# A nanobody against an archaeal winged helix-turn-helix protein

A helical surface that mixes greasy and charged side chains poses two problems at once. A binder must cover the nonpolar parts closely enough to exclude water, yet any polar group it buries needs a new partner. The site studied here, on the ArnR1-like winged helix-turn-helix domain-containing protein of Thermosphaera aggregans, is such a surface. All structures and outcomes below come from a structure prediction model, and none has been tested experimentally.

Target sequence: MFKTGRQEWRFLTTSRKNRCIHDIVYEILTVLHRNGEMRKTALCLSANLPMDRCTSVLKLLESYGLICETPDKRVKLYRICERGYMYLGLYVKLRETLPYLKQGRR

Starting nanobody: QVQLVQSGGGLVQAGGSLRLSCAASVRISSFLFVGWYRQAPGKQRELVADINSFGTTTYADSGKGRFTISRDNAKNTVYLQMNRLKPEDTAVYYCHALYFGEGPESAWGQGTQVTVSS

Predicted starting complex, target first:
């Protein structure tokens, strides 16, 4: 979670749940799955991330092949690629094996 | 491969309702996402609603409050209940699933026409 600004930082942390990196990655990949190719700004907005934080995460995901640039485009568009889909599947498996959710789950 | 068989489309007057069905050849609880897209003439295919593997539903703004997605795991069927239909809802509706086979795979239903007359 990016910590900047005085009042805005506190408002963000008190008004919404902090997401761990795995939740953020799942959300970014989900947005790309649903919408297809996206520009960085649209993607970051849809994932509800500040631009500087989002830029860092996207750089990481691209470097490991979870998201890829669409070839032969005038503007840079991101898409989910093979390792990104693998991540989606593994994220689900992980949550199923670590039910840190409420009682009533086995 | 996974087969998705759709039913339930047709012609309806504005203000009416339709229920679309999508039957899967495997257990739908194993899908990462399952849901509905639509494509109107001259427009791009767009998400209408989906259900993720955790059971969380997501709706596009165009149908929010009027459309309801649901699933029946025992019948391996996903439903889209569309109420208060408008002429703008006229489109071909496609069932879609993203699932993990040997790797990530997509399946699309055959499409069903929904036509809403004014």
């Amino acid at each position: 979670m990016f910590k900047t600004g005085r009042q805005e930082w506190r408002f963000l942390t008190t008004s919404r749940k902090n997401r761990c990196i795995h939740d953020i990655v799942y959300e970014i990949l989900t947005v790309l799955h649903r919408n297809g190719e996206m520009r960085k700004t649209a993607l970051c907005l849809s994932a509800n991330l500040p631009m500087d934080r989002c830029t860092s995460v996207l750089k990481l995901l691209e470097s490991y092949g979870l998201i890829c640039e669409t070839p032969d485009k005038r503007v840079k568009l991101y898409r989910i690629c093979e390792r990104g889909y693998m991540y989606l599947g593994l994220y689900v498996k992980l949550r199923e094996t670590l039910p840190y959710l409420k009682q009533g789950r086995r | 491969q996974v087969q998705l068989v759709q039913s339930g489309g047709g012609l309806v007057q504005a203000g009416g309702s339709l229920r679309l069905s999508c039957a899967a050849s495997v257990r739908i609880s194993s899908f990462l996402f399952v849901g509905w897209y639509r494509q109107a003439p001259g427009k791009q295919r767009e998400l209408v609603a989906d259900i993720n593997s955790f059971g969380t539903t997501t709706y596009a703004d165009s149908g929010k409050g009027r459309f309801t997605i649901s699933r029946d795991n025992a019948k391996n069927t996903v439903y889209l209940q569309m109420n208060r239909l408008k002429p703008e809802d006229t489109a071909v509706y496609y069932c879609h699933a993203l699932y993990f086979g040997e790797g990530p795979e997509s399946a699309w239903g055959q499409g069903t026409q929904v036509t809403v007359s004014s």

Residues are numbered sequentially along each chain, not by an antibody scheme. At the start, the binder's L32 and F33 in CDR1 and S53 and F54 in CDR2 lie against the target's helices, as do L98, F100 and P104 in CDR3. The binder's D50 forms a salt bridge with target R34. Each candidate is made from the current lead, the best design so far, and compared with it.

## 1. T58D

With T58D in CDR2, computed binding goes down. The binder's threonine lies against target R34 and hydrogen-bonds to it, whereas the aspartate variant cannot be placed reliably. An acid beside an arginine looks attractive, but R34 already pairs with binder D50, and a second carboxylate may cost more to desolvate than it returns. T58 stays.

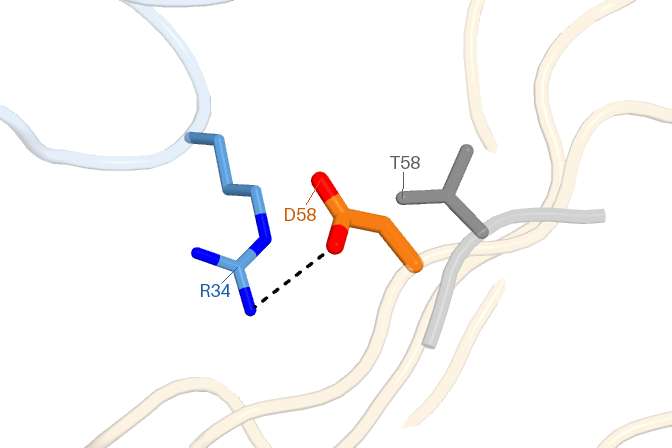
T58D beside target R34, with the old side chain gray, the new one orange and target residues blue. The close-ups each come from a single predicted structure, whose polar contacts are dashed; the description keeps to bonds found in a majority of the models.

## 2. H96Q

H96Q, at the base of CDR3, sends computed binding sharply down. The binder's histidine only grazes target H33, yet with glutamine the model finds no convincing complex. So small a contact does not explain the loss; the histidine may instead support the loop's shape. The lead is unchanged.

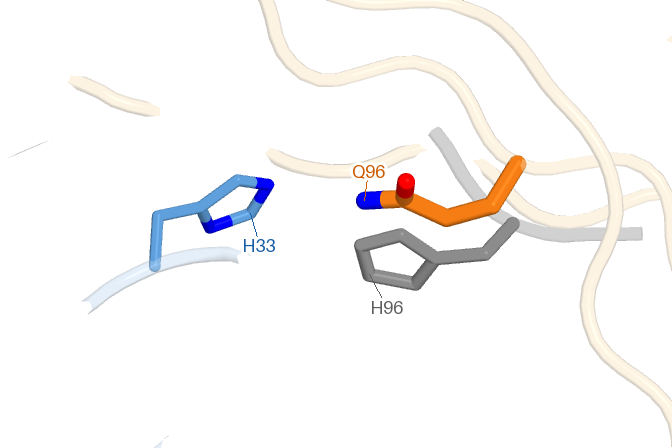
H96Q shown with target H33.

## 3. S53V and F54L

This candidate combines S53V and F54L in CDR2, and computed binding falls a long way. In the lead, binder S53 rests on target V92, while F54 spreads across target Y91, V92 and R95. The variant's placement is uncertain. Valine removes a hydroxyl and leucine removes a flat ring, and either could be responsible. Neither is kept.

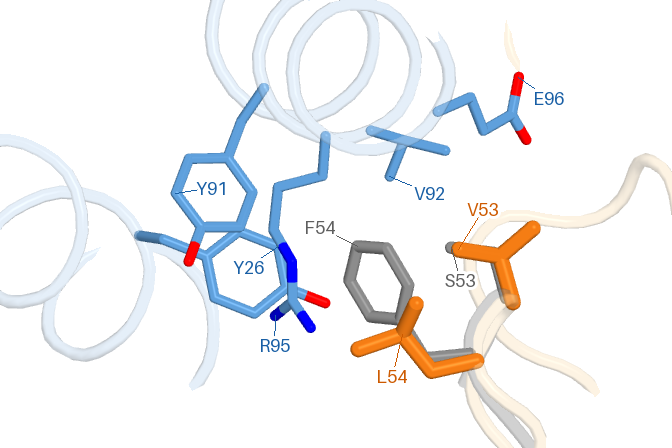
S53V and F54L laid onto the earlier design's pose, with target Y26, Y91, V92, R95 and E96.

## 4. F33Y and F100L

When F33Y in CDR1 is paired with F100L in CDR3, computed binding drops steeply. Binder F33 covers target T30 and H33, and binder F100 covers target M86 and G89. No dependable pose remains. The added hydroxyl might lack room, or leucine might fill less of the space over the glycine, but the pair cannot separate these possibilities. The starting design remains the lead.

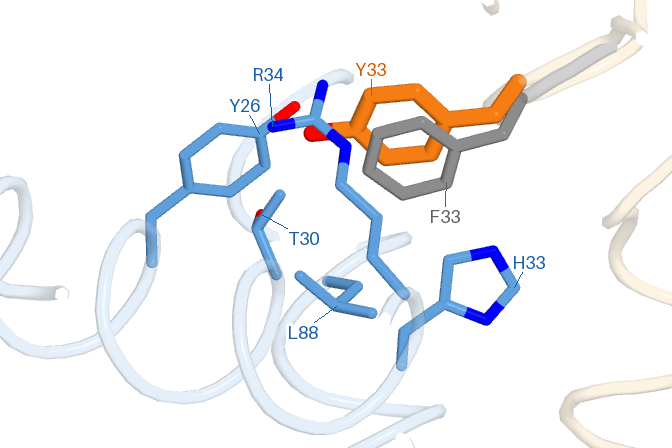
F33Y laid onto the earlier design's pose, among target Y26, T30, H33, R34 and L88.

## 5. L98M and P104L

L98M and P104L, both in CDR3, take computed binding far down. The binder's L98 and P104 share the ring of target Y85, with the leucine also meeting target H33 and the proline target E82. The variant has no well-defined docking position. Both replacements are more flexible than the originals, so the loop may lose a useful preformed shape. Both are discarded.

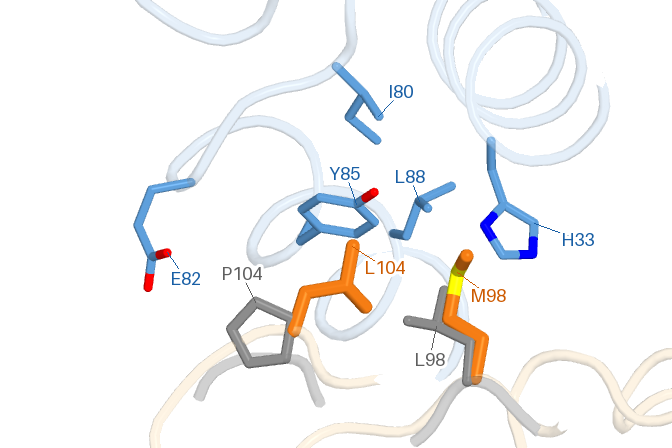
L98M and P104L laid onto the earlier design's pose, near target H33, I80, E82, Y85 and L88.

## 6. N52S and F100Y

With N52S in CDR2 and F100Y in CDR3, computed binding goes up. The binder's new tyrosine keeps the contact with target M86, trades G89 for Y85 and hydrogen-bonds to target E82. Tyrosine suits such a boundary, offering a ring to nonpolar neighbors and a hydroxyl to a carboxylate. Binder S52 only brushes target Y26 and R34, much as the asparagine brushed Y26.

The pose also shifts. Binder S29 gains a hydrogen bond to target E96, and target R34 gains contact with binder F33 and a backbone hydrogen bond from the pairing with binder T56. Binder L32, L47 and L98 lose their contacts with target G89, R34 and H33, respectively. The gain cannot be assigned to either mutation alone, and both enter the current lead.

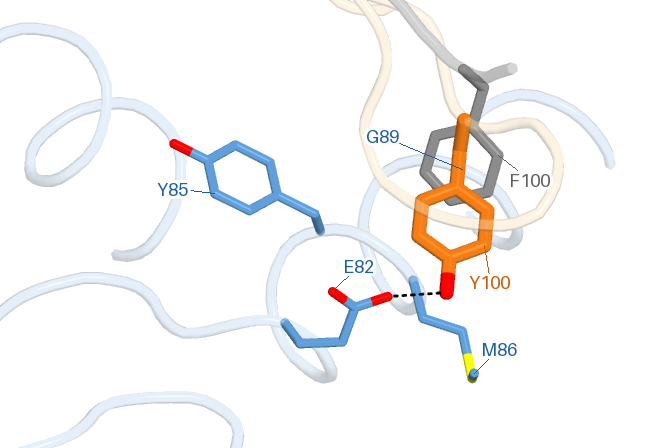
F100Y with target E82, Y85, M86 and G89.

## 7. F33V and F54Y

Computed binding goes down heavily with F33V in CDR1 and F54Y in CDR2. In the current lead, binder F33 spans target T30, H33 and R34, and binder F54 touches target Y26, Y91, V92 and R95. The model cannot settle on a pose for the variant. Valine is probably too short to replace the first ring, though the hydroxyl added to the second may also do harm. The pair is dropped.

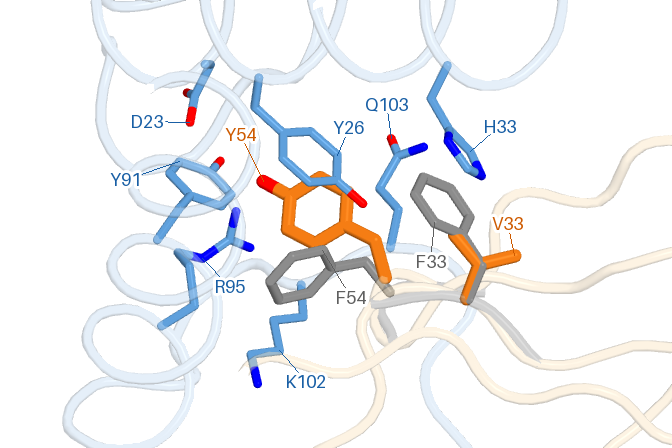
F33V and F54Y laid onto the earlier design's pose, with target residues including Y26, H33, Y91 and R95.

## 8. T56W

T56W in CDR2 lowers computed binding. The binder's threonine hydrogen-bonds to target R34 through both side chain and backbone. Tryptophan keeps the backbone bond and reaches target E27, but gives up the side-chain bond. Extra surface against a glutamate seems poor payment for a well-placed hydroxyl, and T56 is retained.

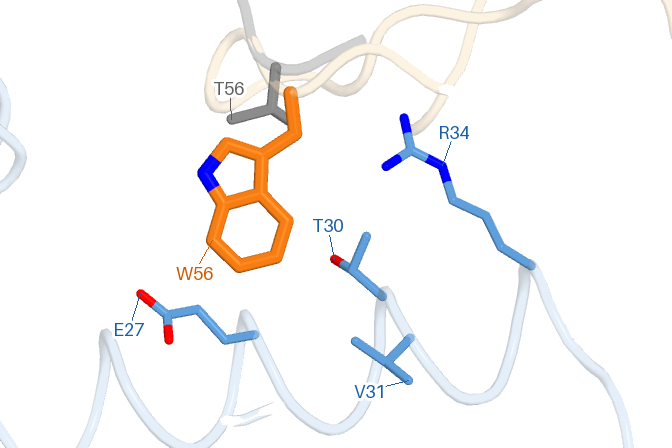
T56W near target E27, T30, V31 and R34.

## 9. F54I

F54I in CDR2 raises computed binding. The binder's isoleucine keeps target Y26 and R95 but lets go of Y91 and V92. Next door, binder S53 leaves target V92 and forms a hydrogen bond to target Y26, while the bond between binder S29 and target E96 disappears. The more compact side chain may let the loop settle toward Y26, which would explain a gain despite less nonpolar contact. I54 joins the current lead.

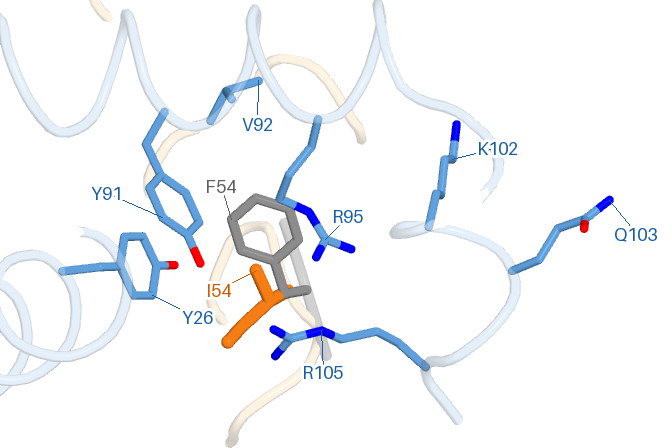
F54I with target residues including Y26, Y91, V92 and R95.

## 10. L98S

After L98S in CDR3, computed binding is far lower. The binder's leucine lies against target Y85, and the serine variant yields no trustworthy complex. Serine is short and polar, so it probably leaves that ring uncovered. L98 stays.

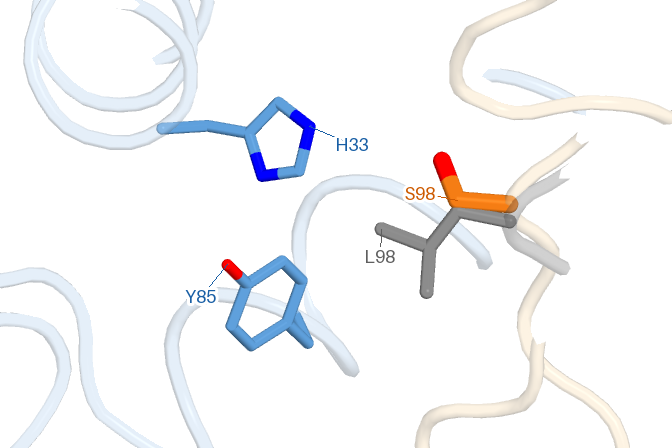
L98S beside target H33 and Y85.

## 11. I54M and Y100Q

Combining I54M in CDR2 with Y100Q in CDR3 brings a large fall in computed binding. Methionine adds target Y91 to the contacts with Y26 and R95, and binder S53 returns to target V92. Glutamine loses the tyrosine's hydrogen bond to target E82 and only skims target Y85, M86 and G89. That weakened CDR3 contact is a plausible cause, but the methionine may contribute. Neither mutation is carried forward.

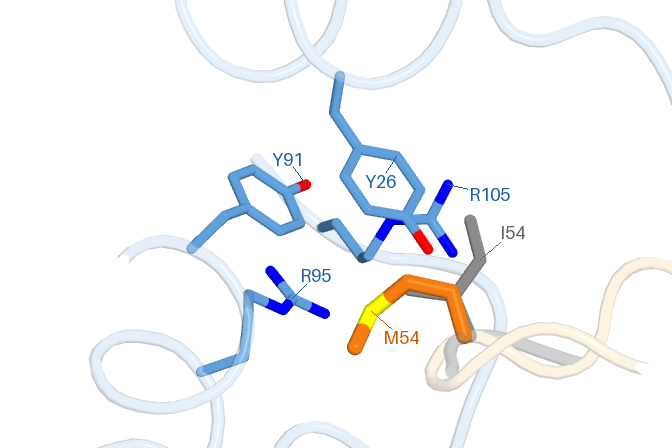
I54M with target Y26, Y91, R95 and R105.

## 12. I51L and L98I

The isomer swaps I51L in CDR2 and L98I in CDR3 drive computed binding down sharply. Binder I51 has only a glancing contact with target R34, while binder L98 rests on target Y85. The variant's pose is unresolved. Size and hydrophobicity are conserved, so the position of a branch probably matters, either against Y85 or within the nanobody's own fold. The current lead stands.

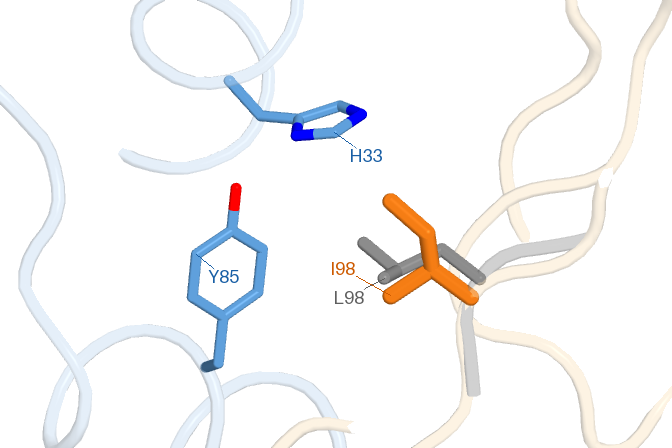
L98I beside target H33 and Y85.

## 13. F33E and S52N

For F33E in CDR1 together with S52N in CDR2, computed binding goes far down. Binder F33 by now touches target T30, H33, R34 and L88, whereas binder S52 lies at the fringe of target Y26 and R34. No credible pose emerges. Burying a carboxylate in place of a ring is likely to be costly, even near an arginine, although the return to asparagine is not tested separately. F33 and S52 remain.

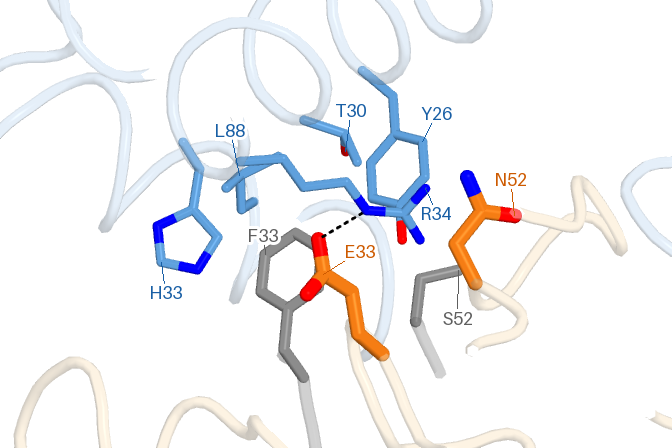
F33E and S52N among target Y26, T30, H33, R34 and L88.

## 14. L32G and Y100L

L32G in CDR1 and Y100L in CDR3 cut computed binding severely. The model is unsure where this variant sits. Glycine removes the side chain that meets target L88, and leucine offers neither a ring for target Y85 and M86 nor a hydroxyl for target E82. Either loss could suffice, and both mutations are set aside.

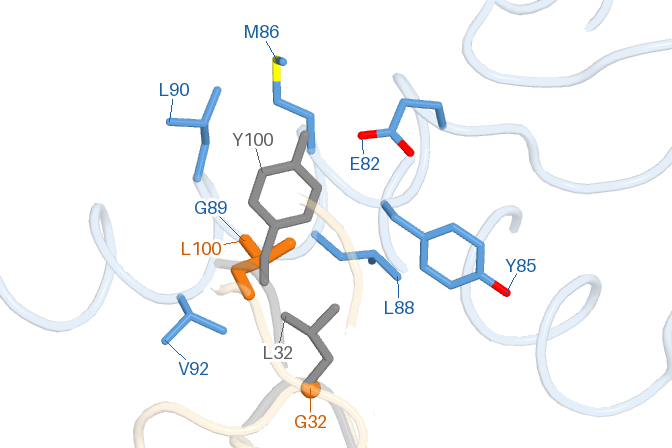
L32G and Y100L laid onto the earlier design's pose, with target residues including E82, Y85, M86 and L88.

## 15. I54Y

With I54Y in CDR2, computed binding goes down by a wide margin. The binder's tyrosine keeps target Y26 and R95 and extends to R105. Binder S53 again meets target V92, and binder P104 loses target E82. These changes hardly account for so large a fall, though the direction fits the idea that a bulky ring here hinders the loop's seating. I54 is kept.

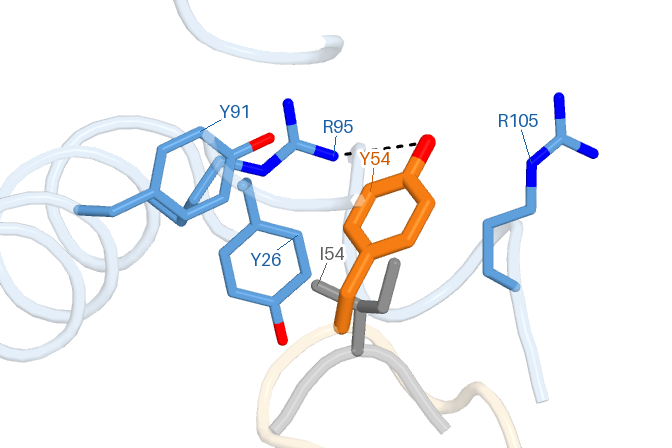
I54Y with target Y26, Y91, R95 and R105.

## 16. I54N and T58Q

I54N and T58Q, both in CDR2, move computed binding up. Asparagine gives up target R95 but stays against target Y26, and now makes a backbone hydrogen bond to it. Glutamine lies along target R34, as the threonine does in the current lead, and binder P104 loses target E82. A compact polar residue may help the loop engage Y26, but the two mutations share the credit. Both are carried forward.

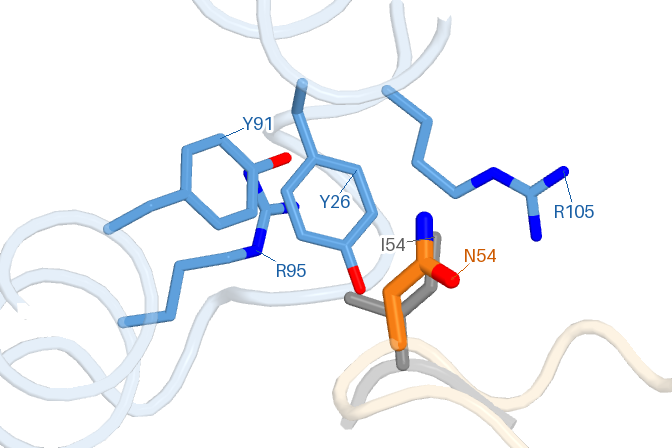
I54N with target Y26, Y91, R95 and R105.

## The final design

Candidate 16 is the best design overall, differing from the start by N52S, F54N, T58Q and F100Y. Its computed binding is far above that of the starting nanobody, although the predicted interface carries only moderate confidence.

Final nanobody: QVQLVQSGGGLVQAGGSLRLSCAASVRISSFLFVGWYRQAPGKQRELVADISSNGTTQYADSGKGRFTISRDNAKNTVYLQMNRLKPEDTAVYYCHALYYGEGPESAWGQGTQVTVSS

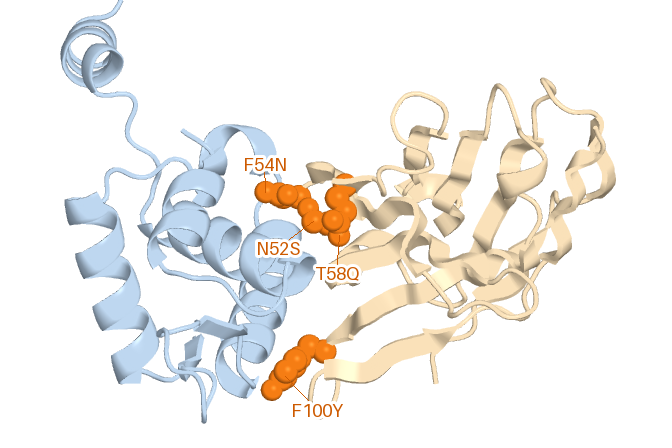
The final complex, with the target pale blue, the binder pale orange and the side chains that differ from the start as orange spheres.

## What this target wants from a binder

The predictions favor polar partners for target Y26 and R34. Binder S52, S53 and N54 form hydrogen bonds with Y26, and position 54 does best with a compact residue, isoleucine or asparagine. R34 is held by the salt bridge from D50 and by hydrogen bonds with T56, with Q58 alongside.

Elsewhere they favor closely fitted rings and hydrocarbon. Binder F33 covers target T30, H33 and R34, L32 meets target L88, and L98 and P104 lie against target Y85. At binder position 100, tyrosine both covers target Y85 and M86 and bonds to E82.

The single mutations argue against aspartate at binder position 58, tryptophan at 56, tyrosine at 54, serine at 98 and glutamine in place of the lightly contacting H96. Replacing F33 or putting a nonaromatic residue at 100 also accompanies large predicted losses, though always alongside a second mutation. Across this site, the predictions favor well-placed hydrogen bonds and preserved nonpolar contacts over added bulk.